The target is a co-chaperone DjlA N-terminal domain-containing protein from Phyllobacteriaceae, possibly a single domain of it: MVGRTSFGFLGRFGRSADLRAFDEGLRRCDVHPAQVPEGAKLAAVRLVQQFSPDATALPDAAYREAASLLAFCIQGEARLGEILGPEEAALLSHRLQAATDSEGRLDAALVLLALHAGLVSPDVRAEFSLRIVQE

The starting design is a 94-residue minibinder: HEESEELLGLIDALFDLLIGLPEGQDNEALRQAIERAGDEILREIGDPEEAREVKELVDEAEEALEEDDEDEAFFAIVELLLEILKKMRRRRRQ

The site is a largely helical surface of the target, with nonpolar residues such as L47, F51, L112 and L113 alongside the polar R46, Q50 and H116. The binder meets it mainly with helices 1 and 4. All structures and binding outcomes here are computed, not measured. Each step mutates the baseline, the best design so far, and is compared with it.

## Step 1: E5->D

E5, in binder helix 1, has no lasting contact with the target. There is reason to expect that E5->D makes binding neither stronger nor weaker. D5 keeps the charge on a shorter side chain and also stays clear of the target, so the baseline is retained.

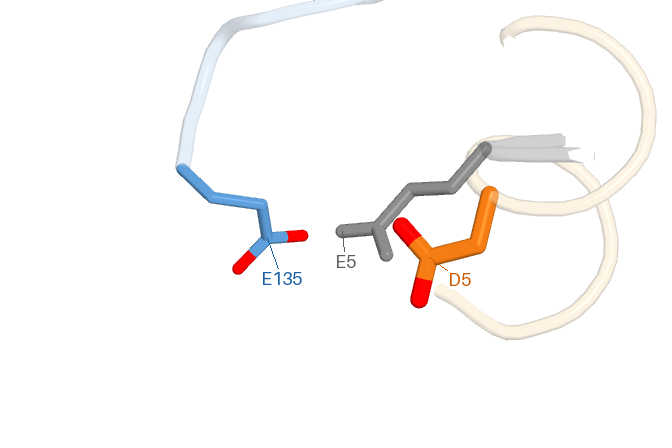
E5->D near target E135, with the old binder laid onto the new pose, the old side chain in gray, the new in orange and the target's residues in blue. Each close-up shows one of several predicted models, with close polar atoms joined by dashes; the discussion ignores those that don't recur across predictions.

## Step 2: F75->S + R89->K

F75, in binder helix 4, rests against target Q50. R89, in the loop after that helix, lies against target T100 and hydrogen-bonds to its backbone. The pair leaves the design a stronger binder in prediction, and it becomes the baseline.

The pose shifts, and S75 hydrogen-bonds to Q50. K89 keeps the backbone bond, lies along target D101 and S102, and forms a salt bridge with D101. A hydroxyl plausibly suits the glutamine amide, as lysine suits an acidic loop, but neither mutation can be credited alone.

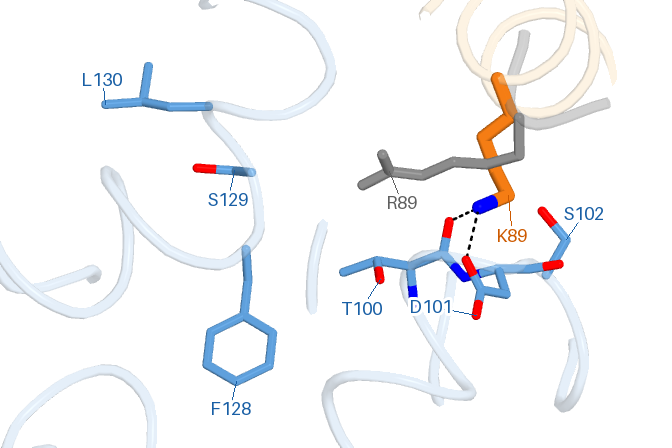
R89->K with target residues including T100, D101 and S102.

## Step 3: L8->M

L8, in binder helix 1, only grazes target V133. With L8->M, affinity will probably stay put, and the mutation is not kept. M8 brushes target L115 instead, and the shifted pose loses the hydrogen bond from binder D16 to target H116. Neither side chain seems engaged enough to matter.

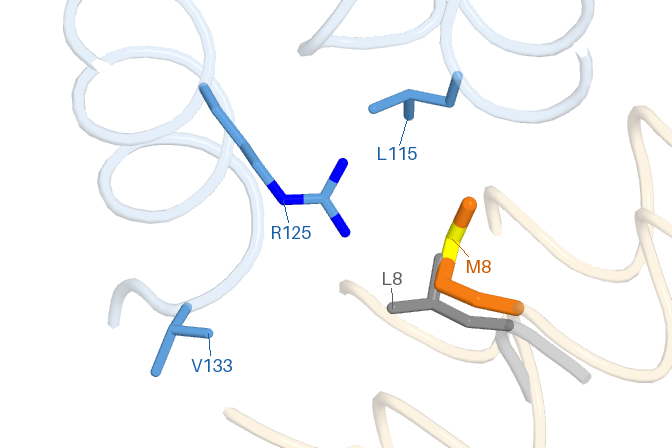
L8->M with target L115, R125 and V133.

## Step 4: F15->I

F15, in binder helix 1, sits against target L112, L113 and H116. Binding is expected to be about as strong after F15->I, so the baseline stands. Although the pose moves, I15 touches the same residues, suggesting that this patch accepts nonpolar bulk without needing an aromatic ring.

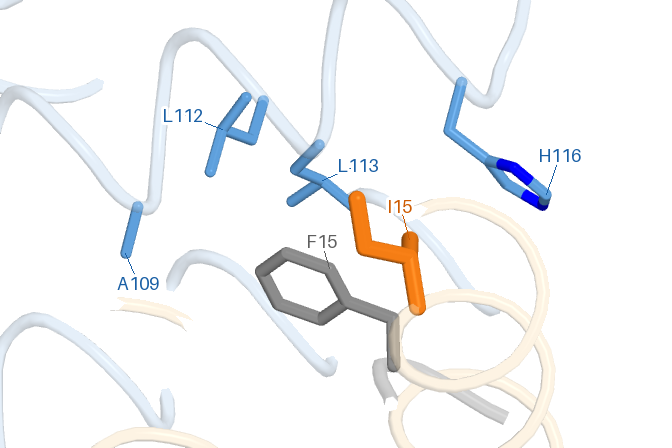
F15->I with target A109, L112, L113 and H116.

## Step 5: D12->L

D12, in binder helix 1, hydrogen-bonds to target H116. D12->L leaves an equally good predicted binder and is set aside.

Leucine cannot make that bond and only skims H116. As the pose shifts, binder L21 meets target F9 and binder M88 leaves target I132. The bond appears dispensable here, perhaps because binder D16 also engages the histidine.

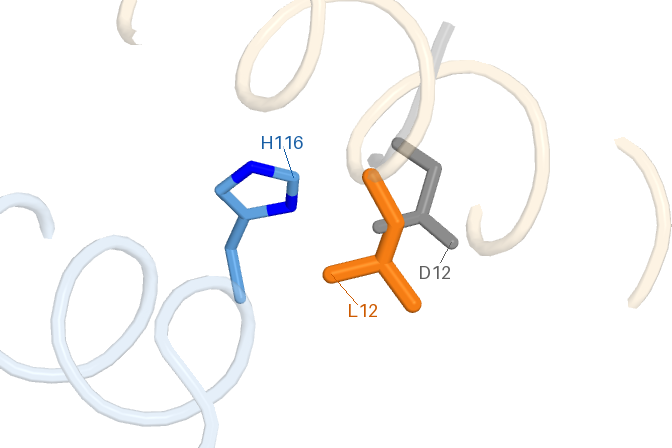
D12->L with target H116.

## Step 6: I11->Q + E79->L

I11, in binder helix 1, contacts target L112, while E79, in helix 4, forms a salt bridge with target R105. With both mutations, affinity will probably decrease, and the pair is dropped.

The complex cannot be modelled with confidence, so the new contacts are unknown. Putting an amide beside a leucine and removing an arginine's charge partner are both plausible costs, which this step cannot separate.

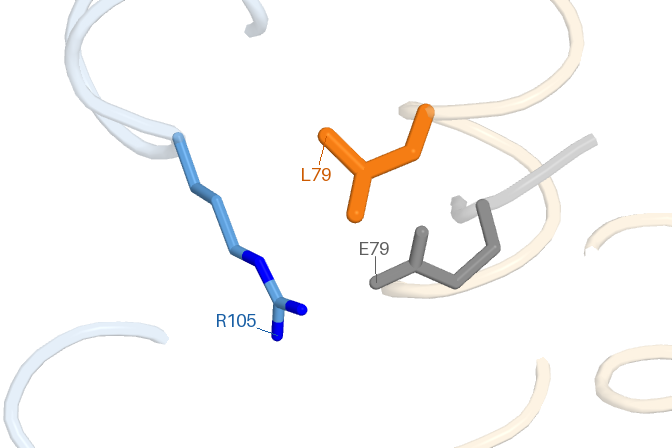
E79->L with target R105.

## Step 7: L82->W

L82, in binder helix 4, nestles among target F51, R105, A108 and A109. There is reason to expect that L82->W makes little difference to binding, and leucine stays.

W82 touches only R105 and A108. In the shifted pose, binder P22 gains target L42, while binder M88 loses target I132 and binder K89 its bond to target T100. The large ring seems to be accommodated by rearrangement, without improving the fit.

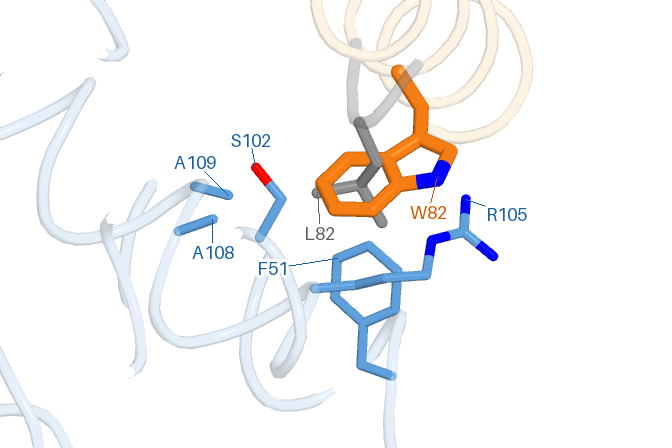
L82->W with target F51, S102, R105, A108 and A109.

## Step 8: G20->M

G20, in binder helix 1, makes no steady contact with the target. G20->M leaves the design a comparable binder by prediction and is not adopted. The pose moves, but the added side chain finds no partner on the target.

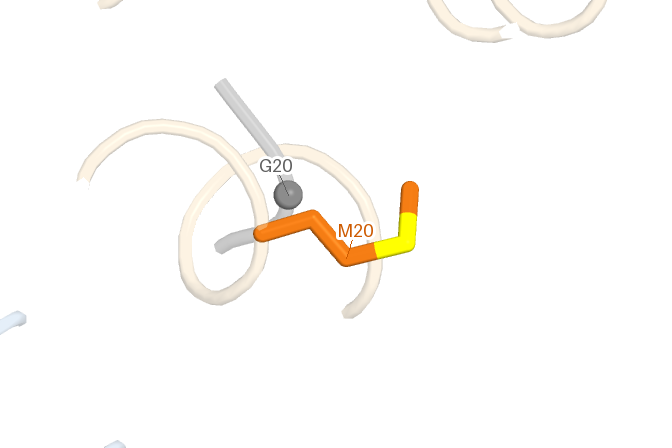
G20->M, with no target residue close enough to be drawn.

## Step 9: R93->S

R93, in the binder's C-terminal tail, has no regular partner on the target. After R93->S, affinity will probably stay put, so the baseline is unchanged. S93 is equally unengaged, suggesting that this charge contributes little. Elsewhere, binder P22 gains target F9 and binder K89 loses its bond to target T100.

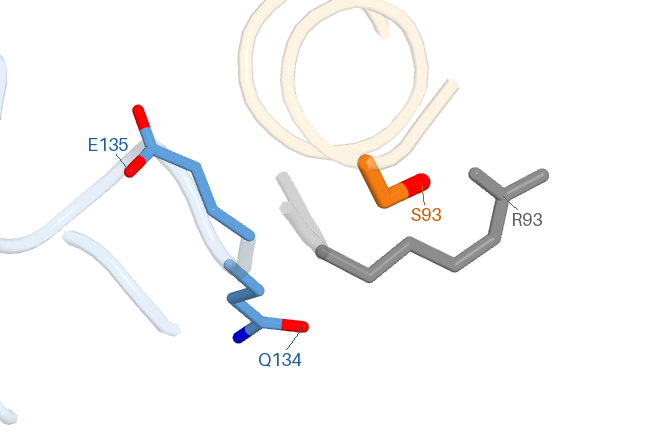
R93->S near target Q134 and E135.

## Step 10: L21->I

L21, in binder helix 1, has no persistent contact with the target. There is reason to expect that L21->I makes binding much stronger, and this design becomes the baseline.

I21 has no such contact either, but the pose changes. Binder P22 now meets target F9 and L42, and binder E23 meets target G39. Meanwhile binder V78 leaves target L47, binder E79 loses its salt bridge to target R105, and binder K89 its bond to target T100. Isoleucine branches closer to the backbone and may reposition its neighbors, an indirect effect that the contacts only partly explain.

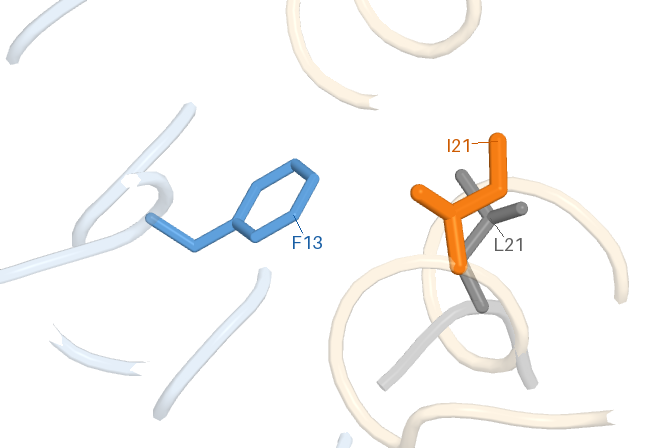
L21->I near target F13, with the old binder laid onto the new pose.

## Step 11: N27->F

N27, in binder helix 2, hydrogen-bonds to target R4. N27->F leaves a much weaker predicted binder and is rejected.

F27 makes no lasting target contact. Binder V78 and E79 recover their partners, target L47 and R105, and binder K89 touches target S102, apparently without compensating. The likely cost is the loss of the amide that accepted a hydrogen bond from arginine.

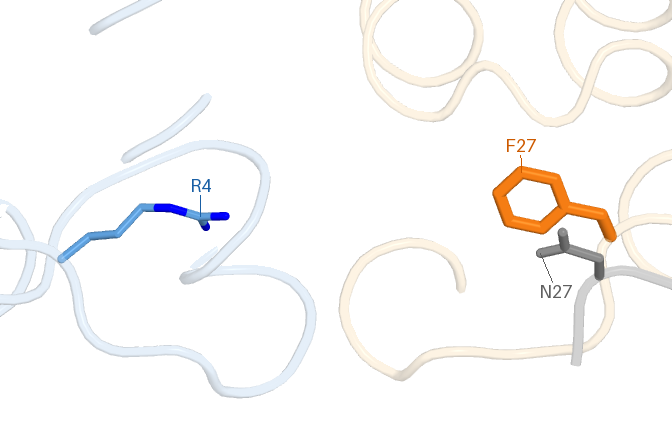
N27->F with target R4.

## Step 12: H1->V + F74->V

H1, at the binder's N-terminus, has no steady partner, whereas F74, in helix 4, lies across target A43, R46 and L47. With this pair, affinity will probably fall sharply, and the baseline is kept.

V1 grazes target Q134, and V74 touches only target Q50. The pose shifts, with new contacts along helix 4, but binder D16, I19 and P22 lose target H116, L113 and F9, respectively. Valine is probably too small to cover the ring's patch, although its effect is not isolated.

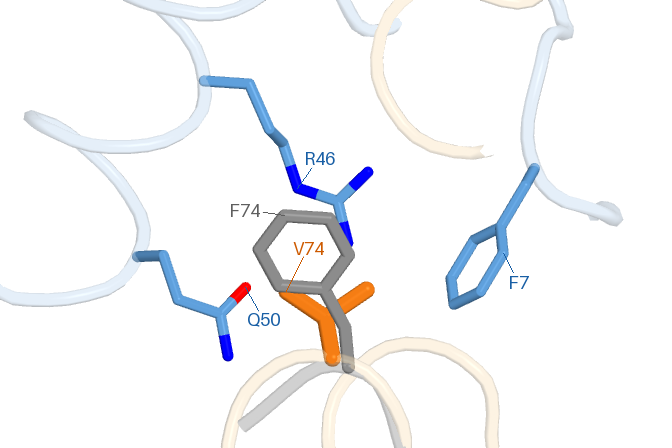
F74->V with target F7, R46 and Q50, the old binder laid onto the new pose.

## Step 13: E23->D

E23, at the end of binder helix 1, rests on target G39. There is reason to expect that E23->D makes binding far weaker, so it is discarded.

D23 merely brushes target T5. In the altered pose, binder P22 loses target F9 and L42 and binder D12 its bond to target H116, though binder V78 and E79 regain their partners. Because the charge is unchanged, the shorter reach is the likely problem.

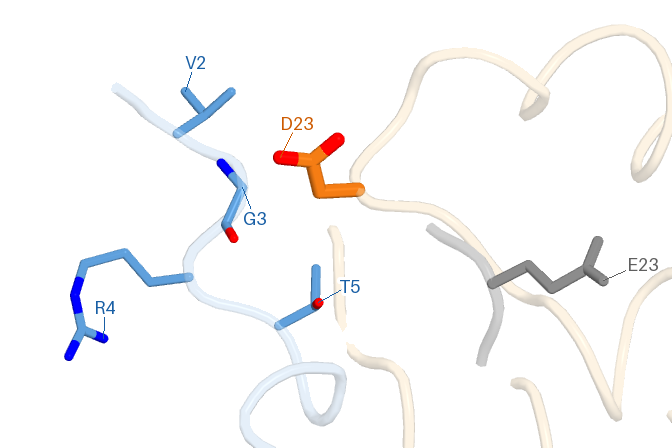
E23->D with target V2, G3, R4 and T5, the old binder laid onto the new pose.

## Step 14: D16->E + R92->K

D16, in binder helix 1, hydrogen-bonds to target H116. R92, in the tail, contacts target V133 and Q134 and bonds to the Q134 backbone. The pair leaves a much poorer binder in prediction and is not carried forward.

E16 hardly reaches H116, and K92 moves to target S129, bonding to its backbone. Helix 4 gains contacts as the pose shifts, but binder I19, P22 and E23 lose target L113, L42 and G39, respectively. Both mutations conserve charge, so side-chain geometry probably matters at one or both positions.

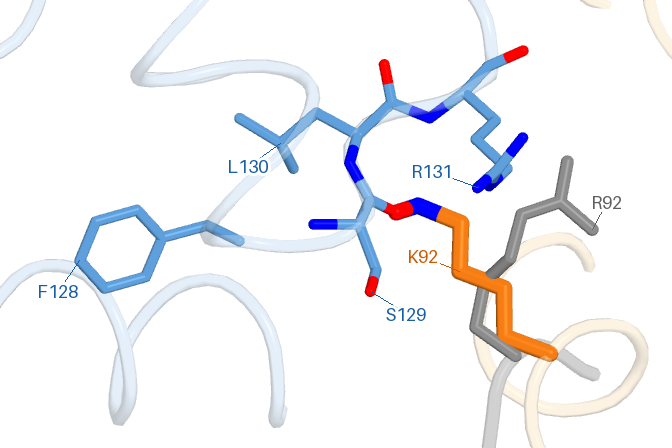
R92->K with target F128, S129, L130 and R131, the old binder laid onto the new pose.

## Step 15: N27->A

Binder N27 still hydrogen-bonds to target R4 in the baseline. With N27->A, affinity will probably decrease steeply, and asparagine is retained. A27 has no steady contact, and binder P22 loses target F9. That both a small and a large nonpolar residue fare badly points to the missing amide rather than to size.

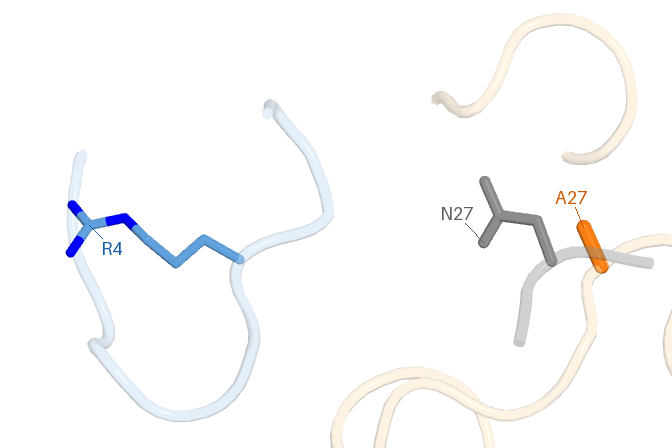
N27->A with target R4.

## Step 16: E23->M

In the baseline, binder E23 contacts only target G39. There is reason to expect that E23->M makes binding much stronger, and it becomes the new baseline.

M23 spans target E38, G39 and L42, while the shifted pose separates binder P22 from target F9 and binder R92 from target Q134. Methionine supplies the reach that aspartate lacked, offers nonpolar surface to L42 and removes a negative charge near E38, all plausible advantages over glutamate.

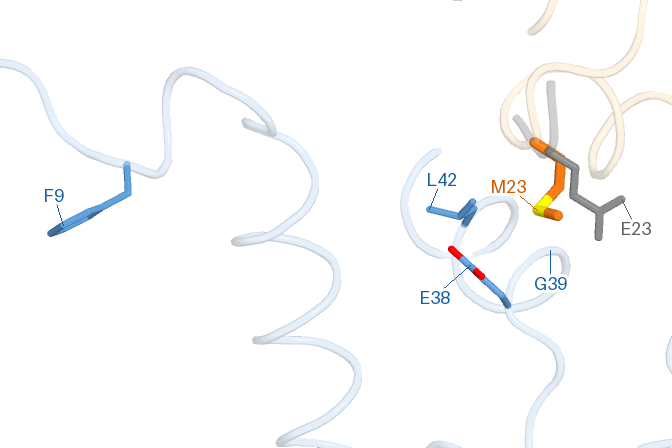
E23->M with target F9, E38, G39 and L42.

## Step 17: K89->L

K89, in the binder's tail, now lies against target E103. K89->L leaves a far weaker predicted binder, so lysine stays. L89 touches target S102 instead. With D101 and E103, this target loop is acidic and probably prefers a long, positively charged neighbor, even without a steady salt bridge.

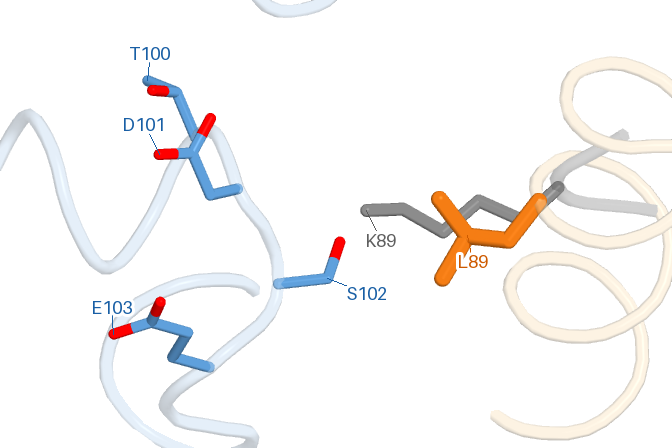
K89->L with target T100, D101, S102 and E103.

## Step 18: D12->L + L14->Q

D12, in binder helix 1, rests against target H116 and hydrogen-bonds to it. Nearby L14 has no steady target contact. With these mutations, affinity will probably drop greatly, and neither is kept.

L12 contacts target L112, L115 and H116, with a backbone hydrogen bond to H116, while Q14 remains unengaged. The pose shifts and adds contacts elsewhere, but binder M23 loses target E38 and binder L85 loses target L112. D12->L alone was tolerated in step 5, so glutamine may be disturbing the binder's own packing. That baseline was different, however, and the cause remains uncertain.

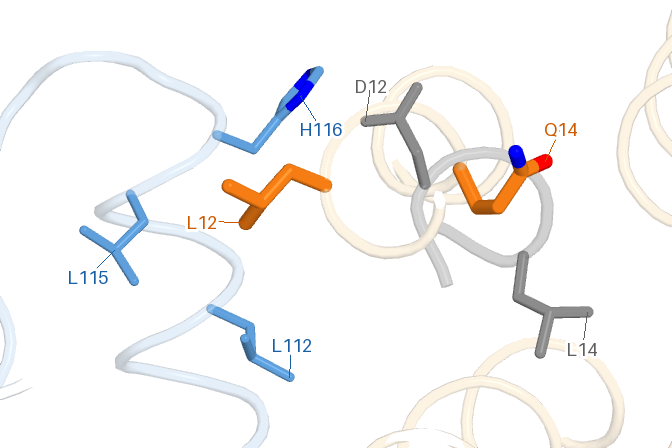
D12->L + L14->Q with target L112, L115 and H116.

## The resulting design

The best design, from step 16, carries L21->I + E23->M + F75->S + R89->K: HEESEELLGLIDALFDLLIGIPMGQDNEALRQAIERAGDEILREIGDPEEAREVKELVDEAEEALEEDDEDEAFSAIVELLLEILKKMKRRRRQ

Its interface is modelled with confidence, and it is predicted to bind much more strongly than the starting design.

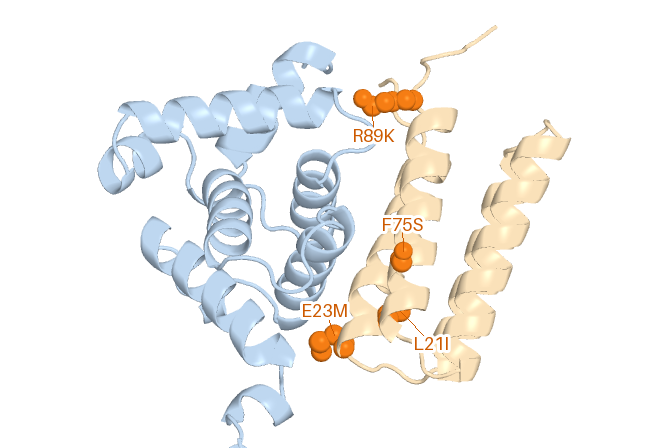
The whole final complex, with the target in pale blue, the binder in pale orange and the side chains that differ from the start as orange spheres.

## What the target favors

On binder helix 1, the predictions favor nonpolar side chains at 15 and 19 against target L112, L113 and G39, with phenylalanine or isoleucine serving at 15. D12 and D16 hydrogen-bond to target H116. The largest predicted gains come from isoleucine at 21, which appears to act indirectly by seating P22 on target L42, and from a long, uncharged methionine at 23 across target E38, G39 and L42.

On helix 4, binder F74 covers target A43, R46 and L47, and binder D71 pairs with R46. Binder V78 and L82 provide nonpolar contact with target F51, as binder L85 does with target L112. The predictions also favor the combination of a small hydroxyl at 75, bonded to target Q50, and lysine at 89 beside the acidic loop. Asparagine is preferred at 27, although its bond to target R4 is not among the final design's steady contacts.

The predictions argue against shortening residue 23 to aspartate and against nonpolar replacements at 27 or 89. Shrinking F74, lengthening D16, swapping R92 for lysine, removing the charge of E79 and making I11 or L14 polar all warrant caution, though each was tried only in a pair. The substitutions tried at 5, 8, 20 and 93, which have little or no target contact, bring no predicted benefit, and neither does extra bulk at 82.